# Substitutions in a minibinder against a GIY-YIG domain protein

The target was a GIY-YIG domain-containing protein from Eubacteriales, possibly a single domain of the full protein. The binder was a helical minibinder of 70 residues.

Target sequence: MGYWVYLARCGNNTIYTGATTDLLRRVKEHNSGTSRGKGAKYTASHLPVTLAQAWKVGSWSEALRLEHAIKRCLRMEKDQLIMQPERIYKLAERRNLSFSVLEVSQDLINLTD

Starting binder sequence: MSLRELIEELLFRRFYREAREAGERRDPERMFEVLVELAEQAPEPTEEMEDALDEVMDAAQELEEALARQ

The site on the target combined a helical face, bearing Trp60, Leu64, Arg65, Glu67, His68 and Lys71, with a strand and loop running from Tyr16 to Thr21. A charged patch containing Arg25, Arg26 and Glu29 lay alongside. All structures and binding outcomes described here were computational predictions, not experimental measurements.

## 1. Glutamate 50 to histidine

Changing binder glutamate 50 to histidine was predicted to weaken binding greatly. The glutamate had hydrogen-bonded to target Thr20 and Thr21, including the Thr21 backbone, and formed a salt bridge with Arg25. Histidine instead lay against target Trp60, which probably did little to replace that polar network. The starting design was retained.

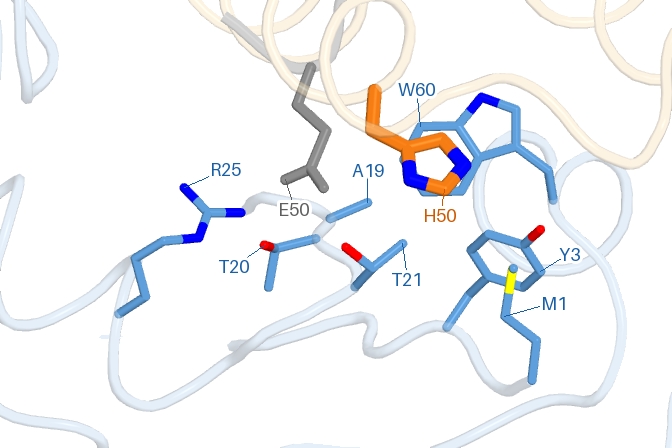
Binder glutamate 50 (gray) to histidine (orange), with target residues including Thr20, Thr21, Arg25 and Trp60 in blue. These views use one predicted model apiece and draw its polar contacts as dashes; only those that persist from model to model count as bonds in the text.

## 2. Aspartate 54 to glutamine

The substitution of aspartate 54 to glutamine was predicted to strengthen binding and was carried forward. Aspartate had paired with target Arg26 but also sat near the negatively charged Glu67. Glutamine gave up the salt bridge, rested against target Ala19, and hydrogen-bonded to its backbone and to Glu67. The longer, neutral amide apparently turned a repulsive neighbour into a partner.

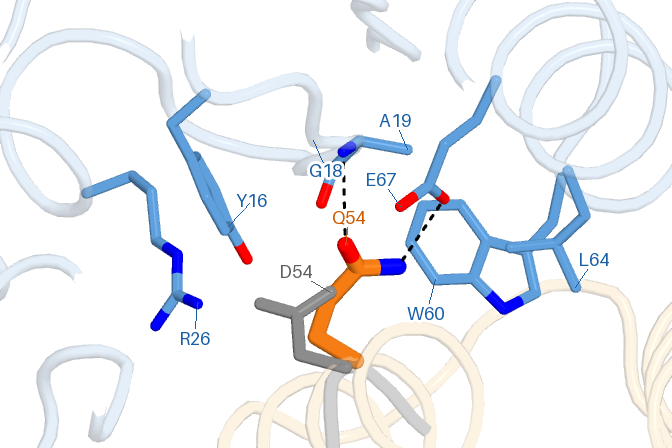
Aspartate 54 to glutamine, with target Ala19, Arg26 and Glu67 among the residues shown.

## 3. Leucine 53 to valine

Shortening leucine 53 to valine was predicted to be helpful, and this mutant became the best design so far. Leucine had contacted target Trp60, whereas valine met both Trp60 and Leu64. Binder Met49 also gained contact with Trp60 and binder Met57 with Leu64, while binder Glu50 came away from Trp60. The smaller side chain may have let the helix settle more closely onto this hydrophobic patch.

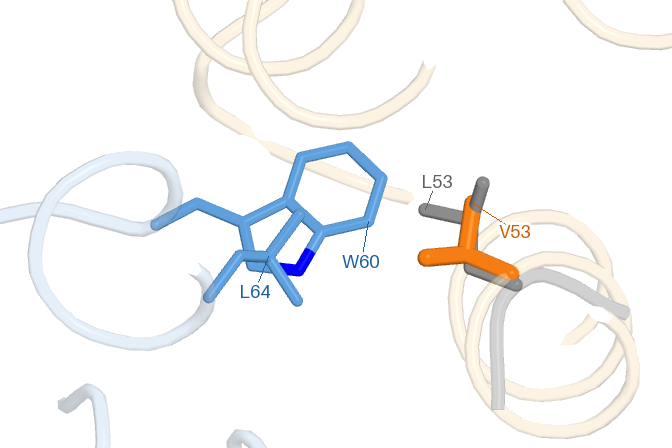
Leucine 53 to valine, beside target Trp60 and Leu64.

## 4. Glutamate 47 to arginine

The charge reversal of glutamate 47 to arginine was predicted to leave binding about the same and was not kept. Both side chains lay against target Arg25. Arginine replaced the salt bridge to that residue with a like-charge pairing, but also removed the repulsion from target Glu29, so the effects may have cancelled.

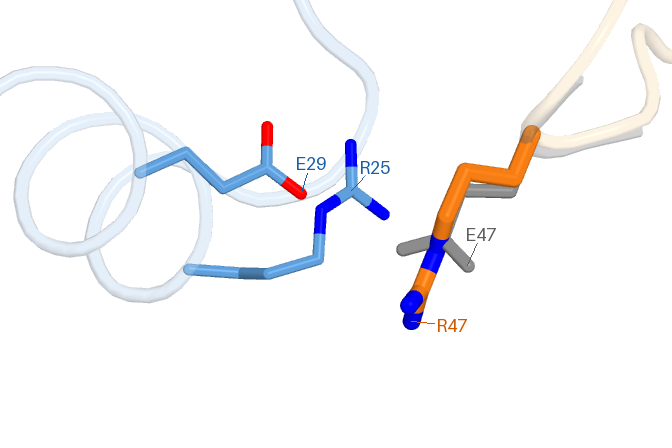
Glutamate 47 to arginine, near target Arg25 and Glu29.

## 5. Methionine 57 to tyrosine

Changing methionine 57 to tyrosine was predicted to weaken binding, so methionine stayed. It had nestled against target Leu64, Glu67 and His68. Tyrosine preserved these contacts, reached target Lys71 and hydrogen-bonded to the Leu64 backbone, while new salt bridges appeared elsewhere. These gains did not explain the result, although a rigid ring may have fitted less comfortably than flexible methionine.

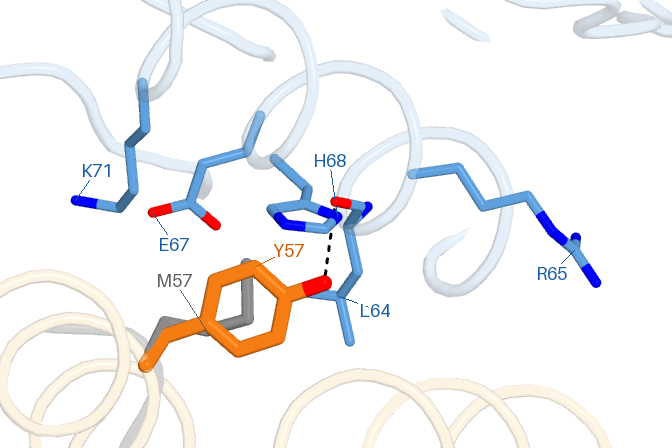
Methionine 57 to tyrosine, with target Leu64, Arg65, Glu67, His68 and Lys71.

## 6. Valine 53 to tryptophan

Enlarging valine 53 to tryptophan was predicted to be very harmful, and the mutant was dropped. The new ring touched target Trp60 and Leu64, as valine had, but binder Met49 lost its contact with Trp60. Together with the advantage of valine over leucine, this suggested that space at position 53 was limited.

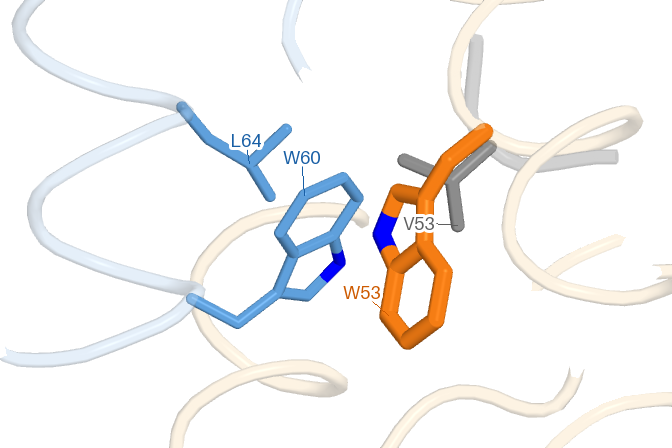
Valine 53 to tryptophan, beside target Trp60 and Leu64.

## 7. Alanine 42 to isoleucine

The loop substitution of alanine 42 to isoleucine was predicted to be harmless but of no benefit, and was not adopted. Alanine had only grazed target Trp60. Isoleucine made fuller contact, but binder Met49 left the same ring, so one hydrophobic contact may simply have replaced another.

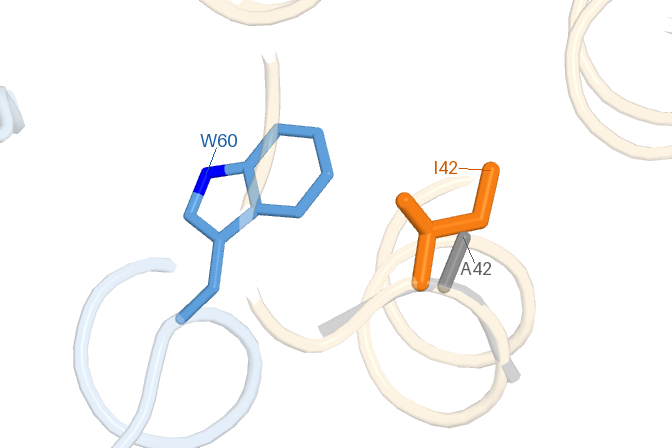
Alanine 42 to isoleucine, next to target Trp60.

## 8. Substitutions at positions 16, 47 and 60

Together, binder tyrosine 16 to leucine, glutamate 47 to arginine and alanine 60 to isoleucine were predicted to strengthen binding, and all were carried forward. Binder position 16 had no lasting target contact before or after. Arg47 lost the glutamate's salt bridge and its repulsion from target Glu29, and lay near the positive target residues Arg25 and Lys38. Ile60 brushed target His68, which alanine had not steadily reached.

Elsewhere, binder Gln61 gained a hydrogen bond to target Lys71, and binder Glu64 one to target His68. These may have contributed, but no single substitution could be credited, and Arg47 alone had been neutral.

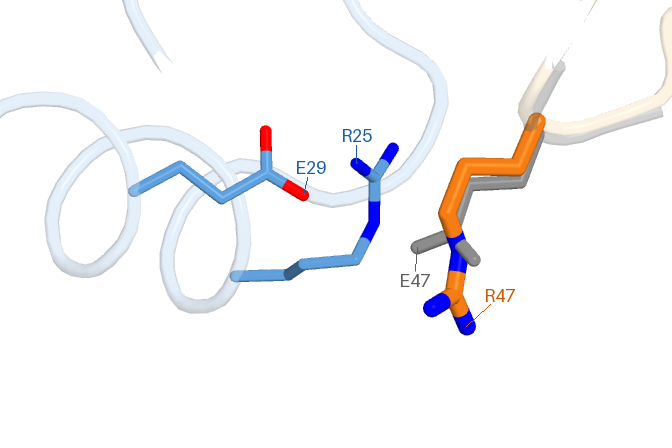
The glutamate 47 to arginine substitution of this mutant, with target Arg25 and Glu29.

## 9. Substitutions at positions 39, 42 and 47

A mutant combining alanine 39 to valine, alanine 42 to leucine and arginine 47 to asparagine was predicted to be harmful and was set aside. Val39 added target Leu64 to the alanine's contacts with Trp60 and Ser61. Leu42 engaged target Trp60 more fully, and Asn47 stayed against target Arg25 without the charge repulsion. However, binder Leu38 and Met49 both lost Trp60. Crowding around that ring was a possible cause, though the substitutions were not separated here.

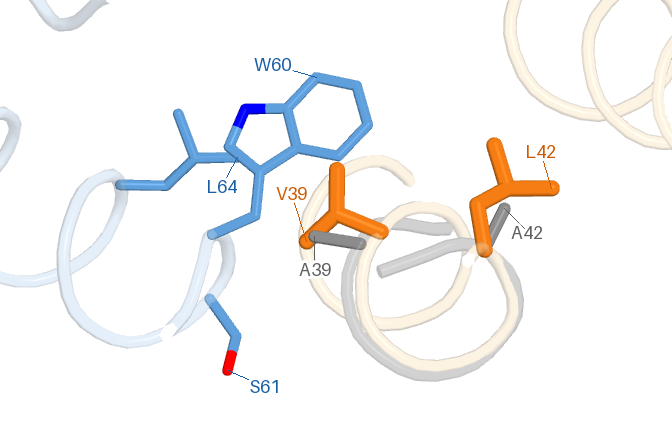
Alanine 39 to valine and alanine 42 to leucine, with target Trp60, Ser61 and Leu64.

## 10. Substitutions at positions 32, 39 and 64

Changing binder phenylalanine 32 to glutamate, alanine 39 to leucine and glutamate 64 to threonine was predicted to weaken binding sharply. Phe32 had covered target Leu64, Arg65 and His68, whereas Glu32 held only His68, with a hydrogen bond. Position 39 shifted from target Trp60 and Ser61 to Leu64, and Thr64 lacked the glutamate's hydrogen bond to His68. Binder Val36 and Glu40 also lost target Arg65, suggesting that the combination disturbed the seating of the binder's second helix. None was kept.

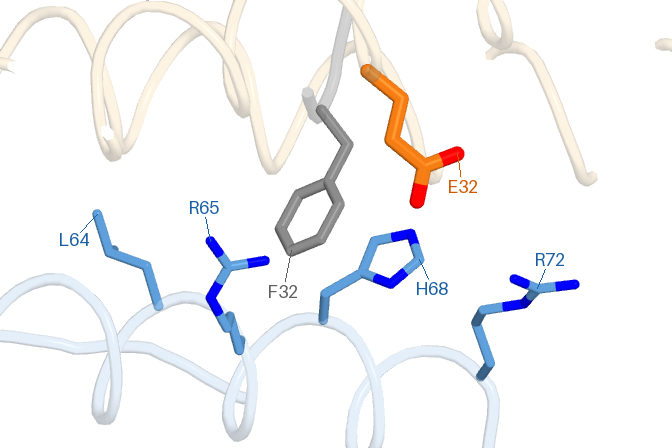
Phenylalanine 32 to glutamate, with target Leu64, Arg65, His68 and Arg72.

## 11. Glutamate 44 to aspartate

Predicted binding was essentially unchanged by glutamate 44 to aspartate, and glutamate was retained. Both residues touched target Met1, and aspartate added a hydrogen bond to target Tyr3. Such a bond from a loop may have been worth little in competition with water.

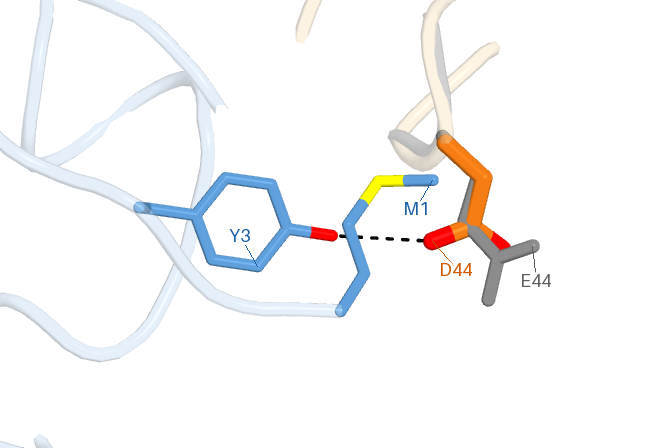
Glutamate 44 to aspartate, near target Met1 and Tyr3.

## 12. Phenylalanine 32 to aspartate

On its own, phenylalanine 32 to aspartate was predicted to be very harmful, and it was discarded. Of the ring's contacts with target Leu64, Arg65 and His68, only the last survived, and binder Met57 also lost Leu64. A short, charged side chain was probably unable to cover the surface that the ring had occupied.

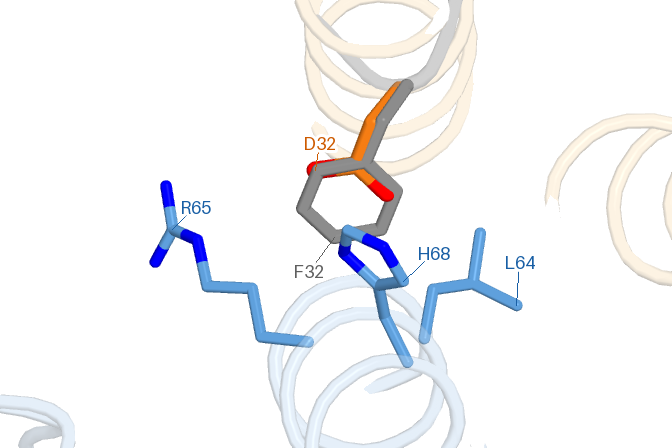
Phenylalanine 32 to aspartate, with target Leu64, Arg65 and His68.

## 13. Valine 34 to alanine

Trimming valine 34 to alanine was predicted to be harmless, and the best design so far stood. Neither residue made persistent contact with the target, consistent with a position outside the interface.

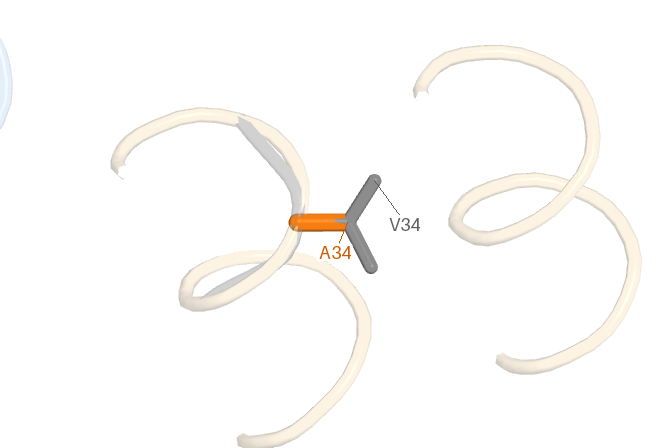
Valine 34 to alanine, with no target residue near enough to be drawn.

## 14. Substitutions at positions 35, 38 and 50

The combination of leucine 35 to phenylalanine, leucine 38 to isoleucine and glutamate 50 to tryptophan was predicted to weaken binding greatly and was not retained. Position 35 still only skimmed target Leu64, and position 38 still met target Trp60. Trp50 spread across target Tyr3, Ala19, Thr20, Thr21 and Trp60 and hydrogen-bonded to the Ala19 backbone, but gave up the glutamate's bonds to Thr20, Thr21 and Arg25. That loss resembled the histidine mutant and was a plausible cause, although the other substitutions could have contributed.

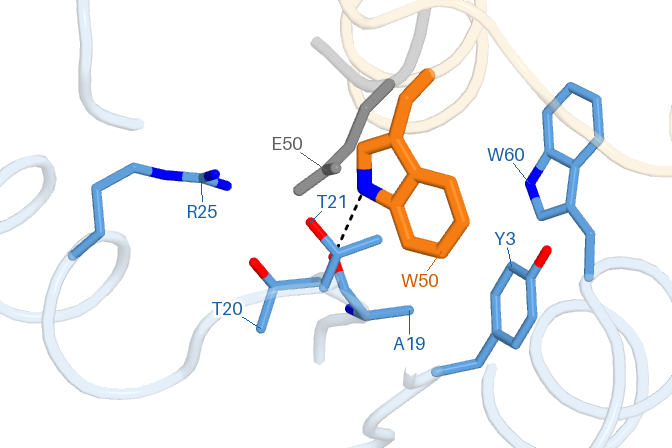
Glutamate 50 to tryptophan, with target Tyr3, Ala19, Thr20, Thr21, Arg25 and Trp60.

## 15. Phenylalanine 32 to histidine

Changing phenylalanine 32 to histidine was predicted to make little difference, so phenylalanine remained. Histidine stayed against target Arg65 and His68 and exchanged packing on Leu64 for a hydrogen bond to its backbone. Set beside the acidic variants, this suggested that a flat ring mattered more here than strong hydrophobicity.

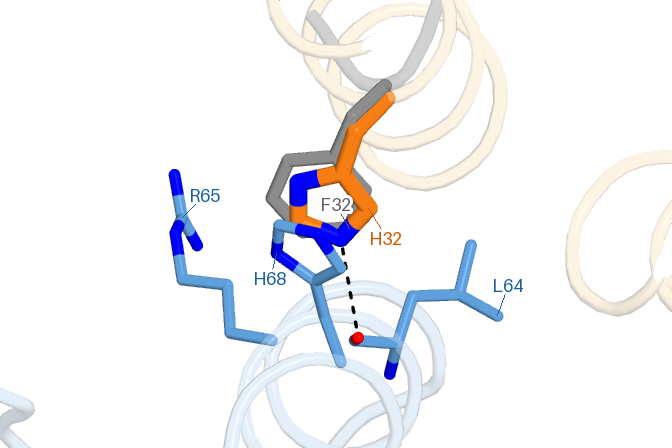
Phenylalanine 32 to histidine, with target Leu64, Arg65 and His68.

## 16. Substitutions at positions 38, 40 and 50

Leucine 38 to phenylalanine, glutamate 40 to methionine and glutamate 50 to aspartate were jointly predicted to weaken binding, and none was carried forward. Phe38 maintained contact with target Trp60, but Met40 could not form the salt bridge to target Arg65. Asp50 kept its charge yet lost the bonds to target Thr20, Thr21 and Arg25, presumably because it was too short. The polar losses at either position might have accounted for the decline.

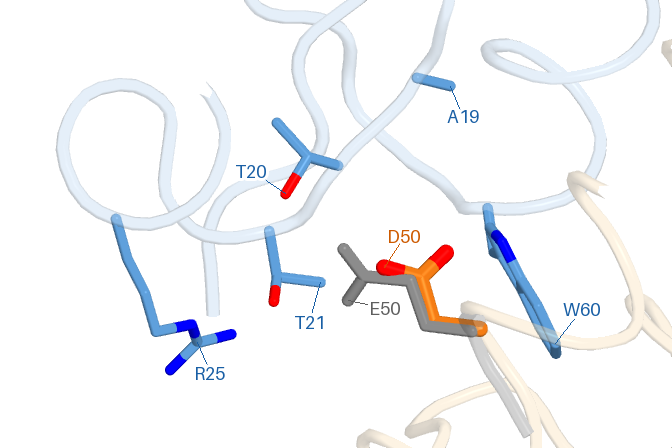
Glutamate 50 to aspartate, with target Ala19, Thr20, Thr21, Arg25 and Trp60.

## 17. Alanine 42 to leucine

Alanine 42 to leucine was predicted to be neutral and was not adopted. Like alanine, leucine made only glancing contact with target Trp60. The decline in mutant 9 therefore probably arose from its other substitutions or from their combination with this one.

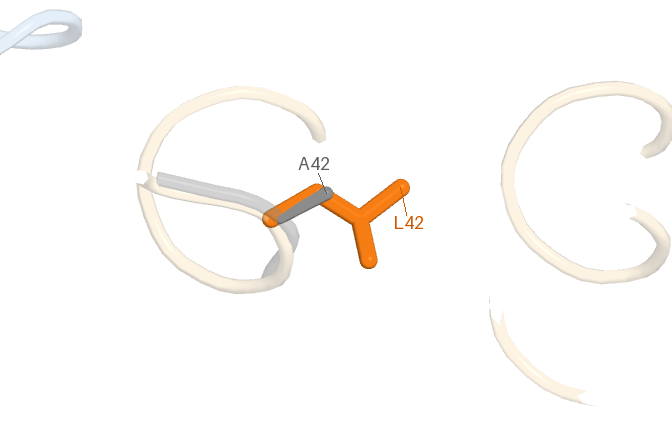
Alanine 42 to leucine, with no target residue within drawing distance.

## 18. Substitutions at positions 44, 49 and 57

The mutant carrying glutamate 44 to valine, methionine 49 to isoleucine and methionine 57 to asparagine was predicted to be very harmful and was rejected. Val44 still touched target Met1, but Ile49 no longer held target Trp60. Asn57 hydrogen-bonded to target Glu67 in place of the methionine's packing against Leu64, Glu67 and His68. Binder Leu38 also lost Trp60, and binder Gln54 lost its bond to Glu67. Reduced hydrophobic coverage was a likely cause, but it could not be assigned to one substitution.

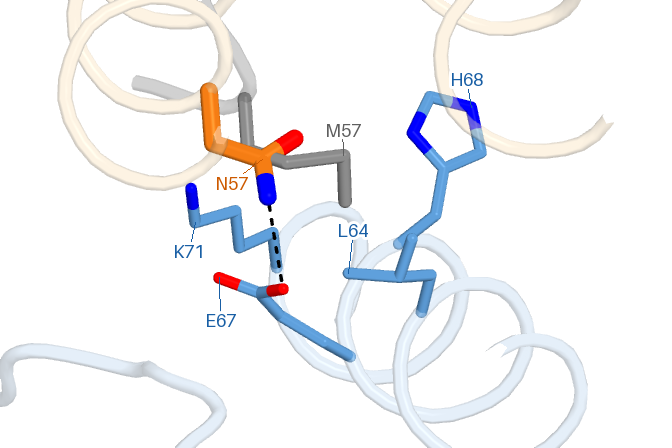
Methionine 57 to asparagine, with target Leu64, Glu67, His68 and Lys71.

## The resulting design

Mutant 8 was the best design overall and was predicted to bind far better than the start. It carried tyrosine 16 to leucine, glutamate 47 to arginine, leucine 53 to valine, aspartate 54 to glutamine and alanine 60 to isoleucine. Its interface was modelled with confidence.

Final binder sequence: MSLRELIEELLFRRFLREAREAGERRDPERMFEVLVELAEQAPEPTREMEDAVQEVMDAIQELEEALARQ

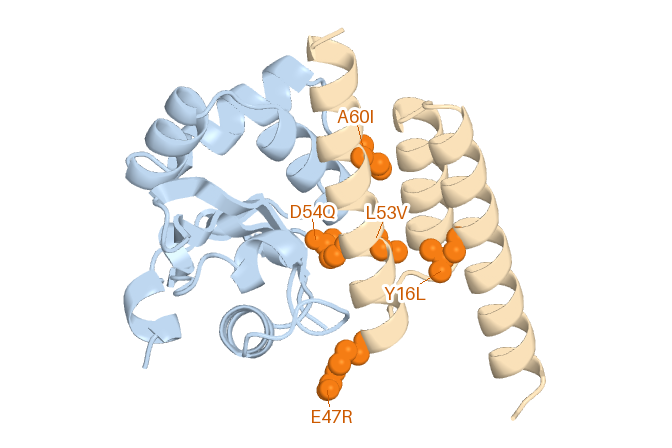
The final complex, with the target in pale blue, the binder in pale orange and side chains that differ from the start as orange spheres.

## What the predictions favoured

On the polar side of the site, the predictions favoured glutamate at binder position 50, with the reach and charge to engage target Thr20, Thr21 and Arg25. At position 54 they preferred neutral glutamine, bridging target Ala19 and Glu67, to aspartate.

Against the target helix, they favoured a small hydrophobic residue at binder position 53, flexible methionine at 57 and an aromatic ring at 32. Binder Leu38, Ala39 and Met49 surrounded target Trp60, while binder Glu40 and Asp58 paired with target Arg65 and Lys71, respectively, though none of these was varied alone. Binder positions 34, 42, 44 and 47 tolerated the single substitutions tried.

The predictions argued against bulky rings at 53 or 57, an acid at 32 and replacement of Glu50. Larger residues at 39 also fared poorly, although only in combinations. Added contacts were not enough to improve predicted binding when they came at the cost of existing hydrogen bonds or packing.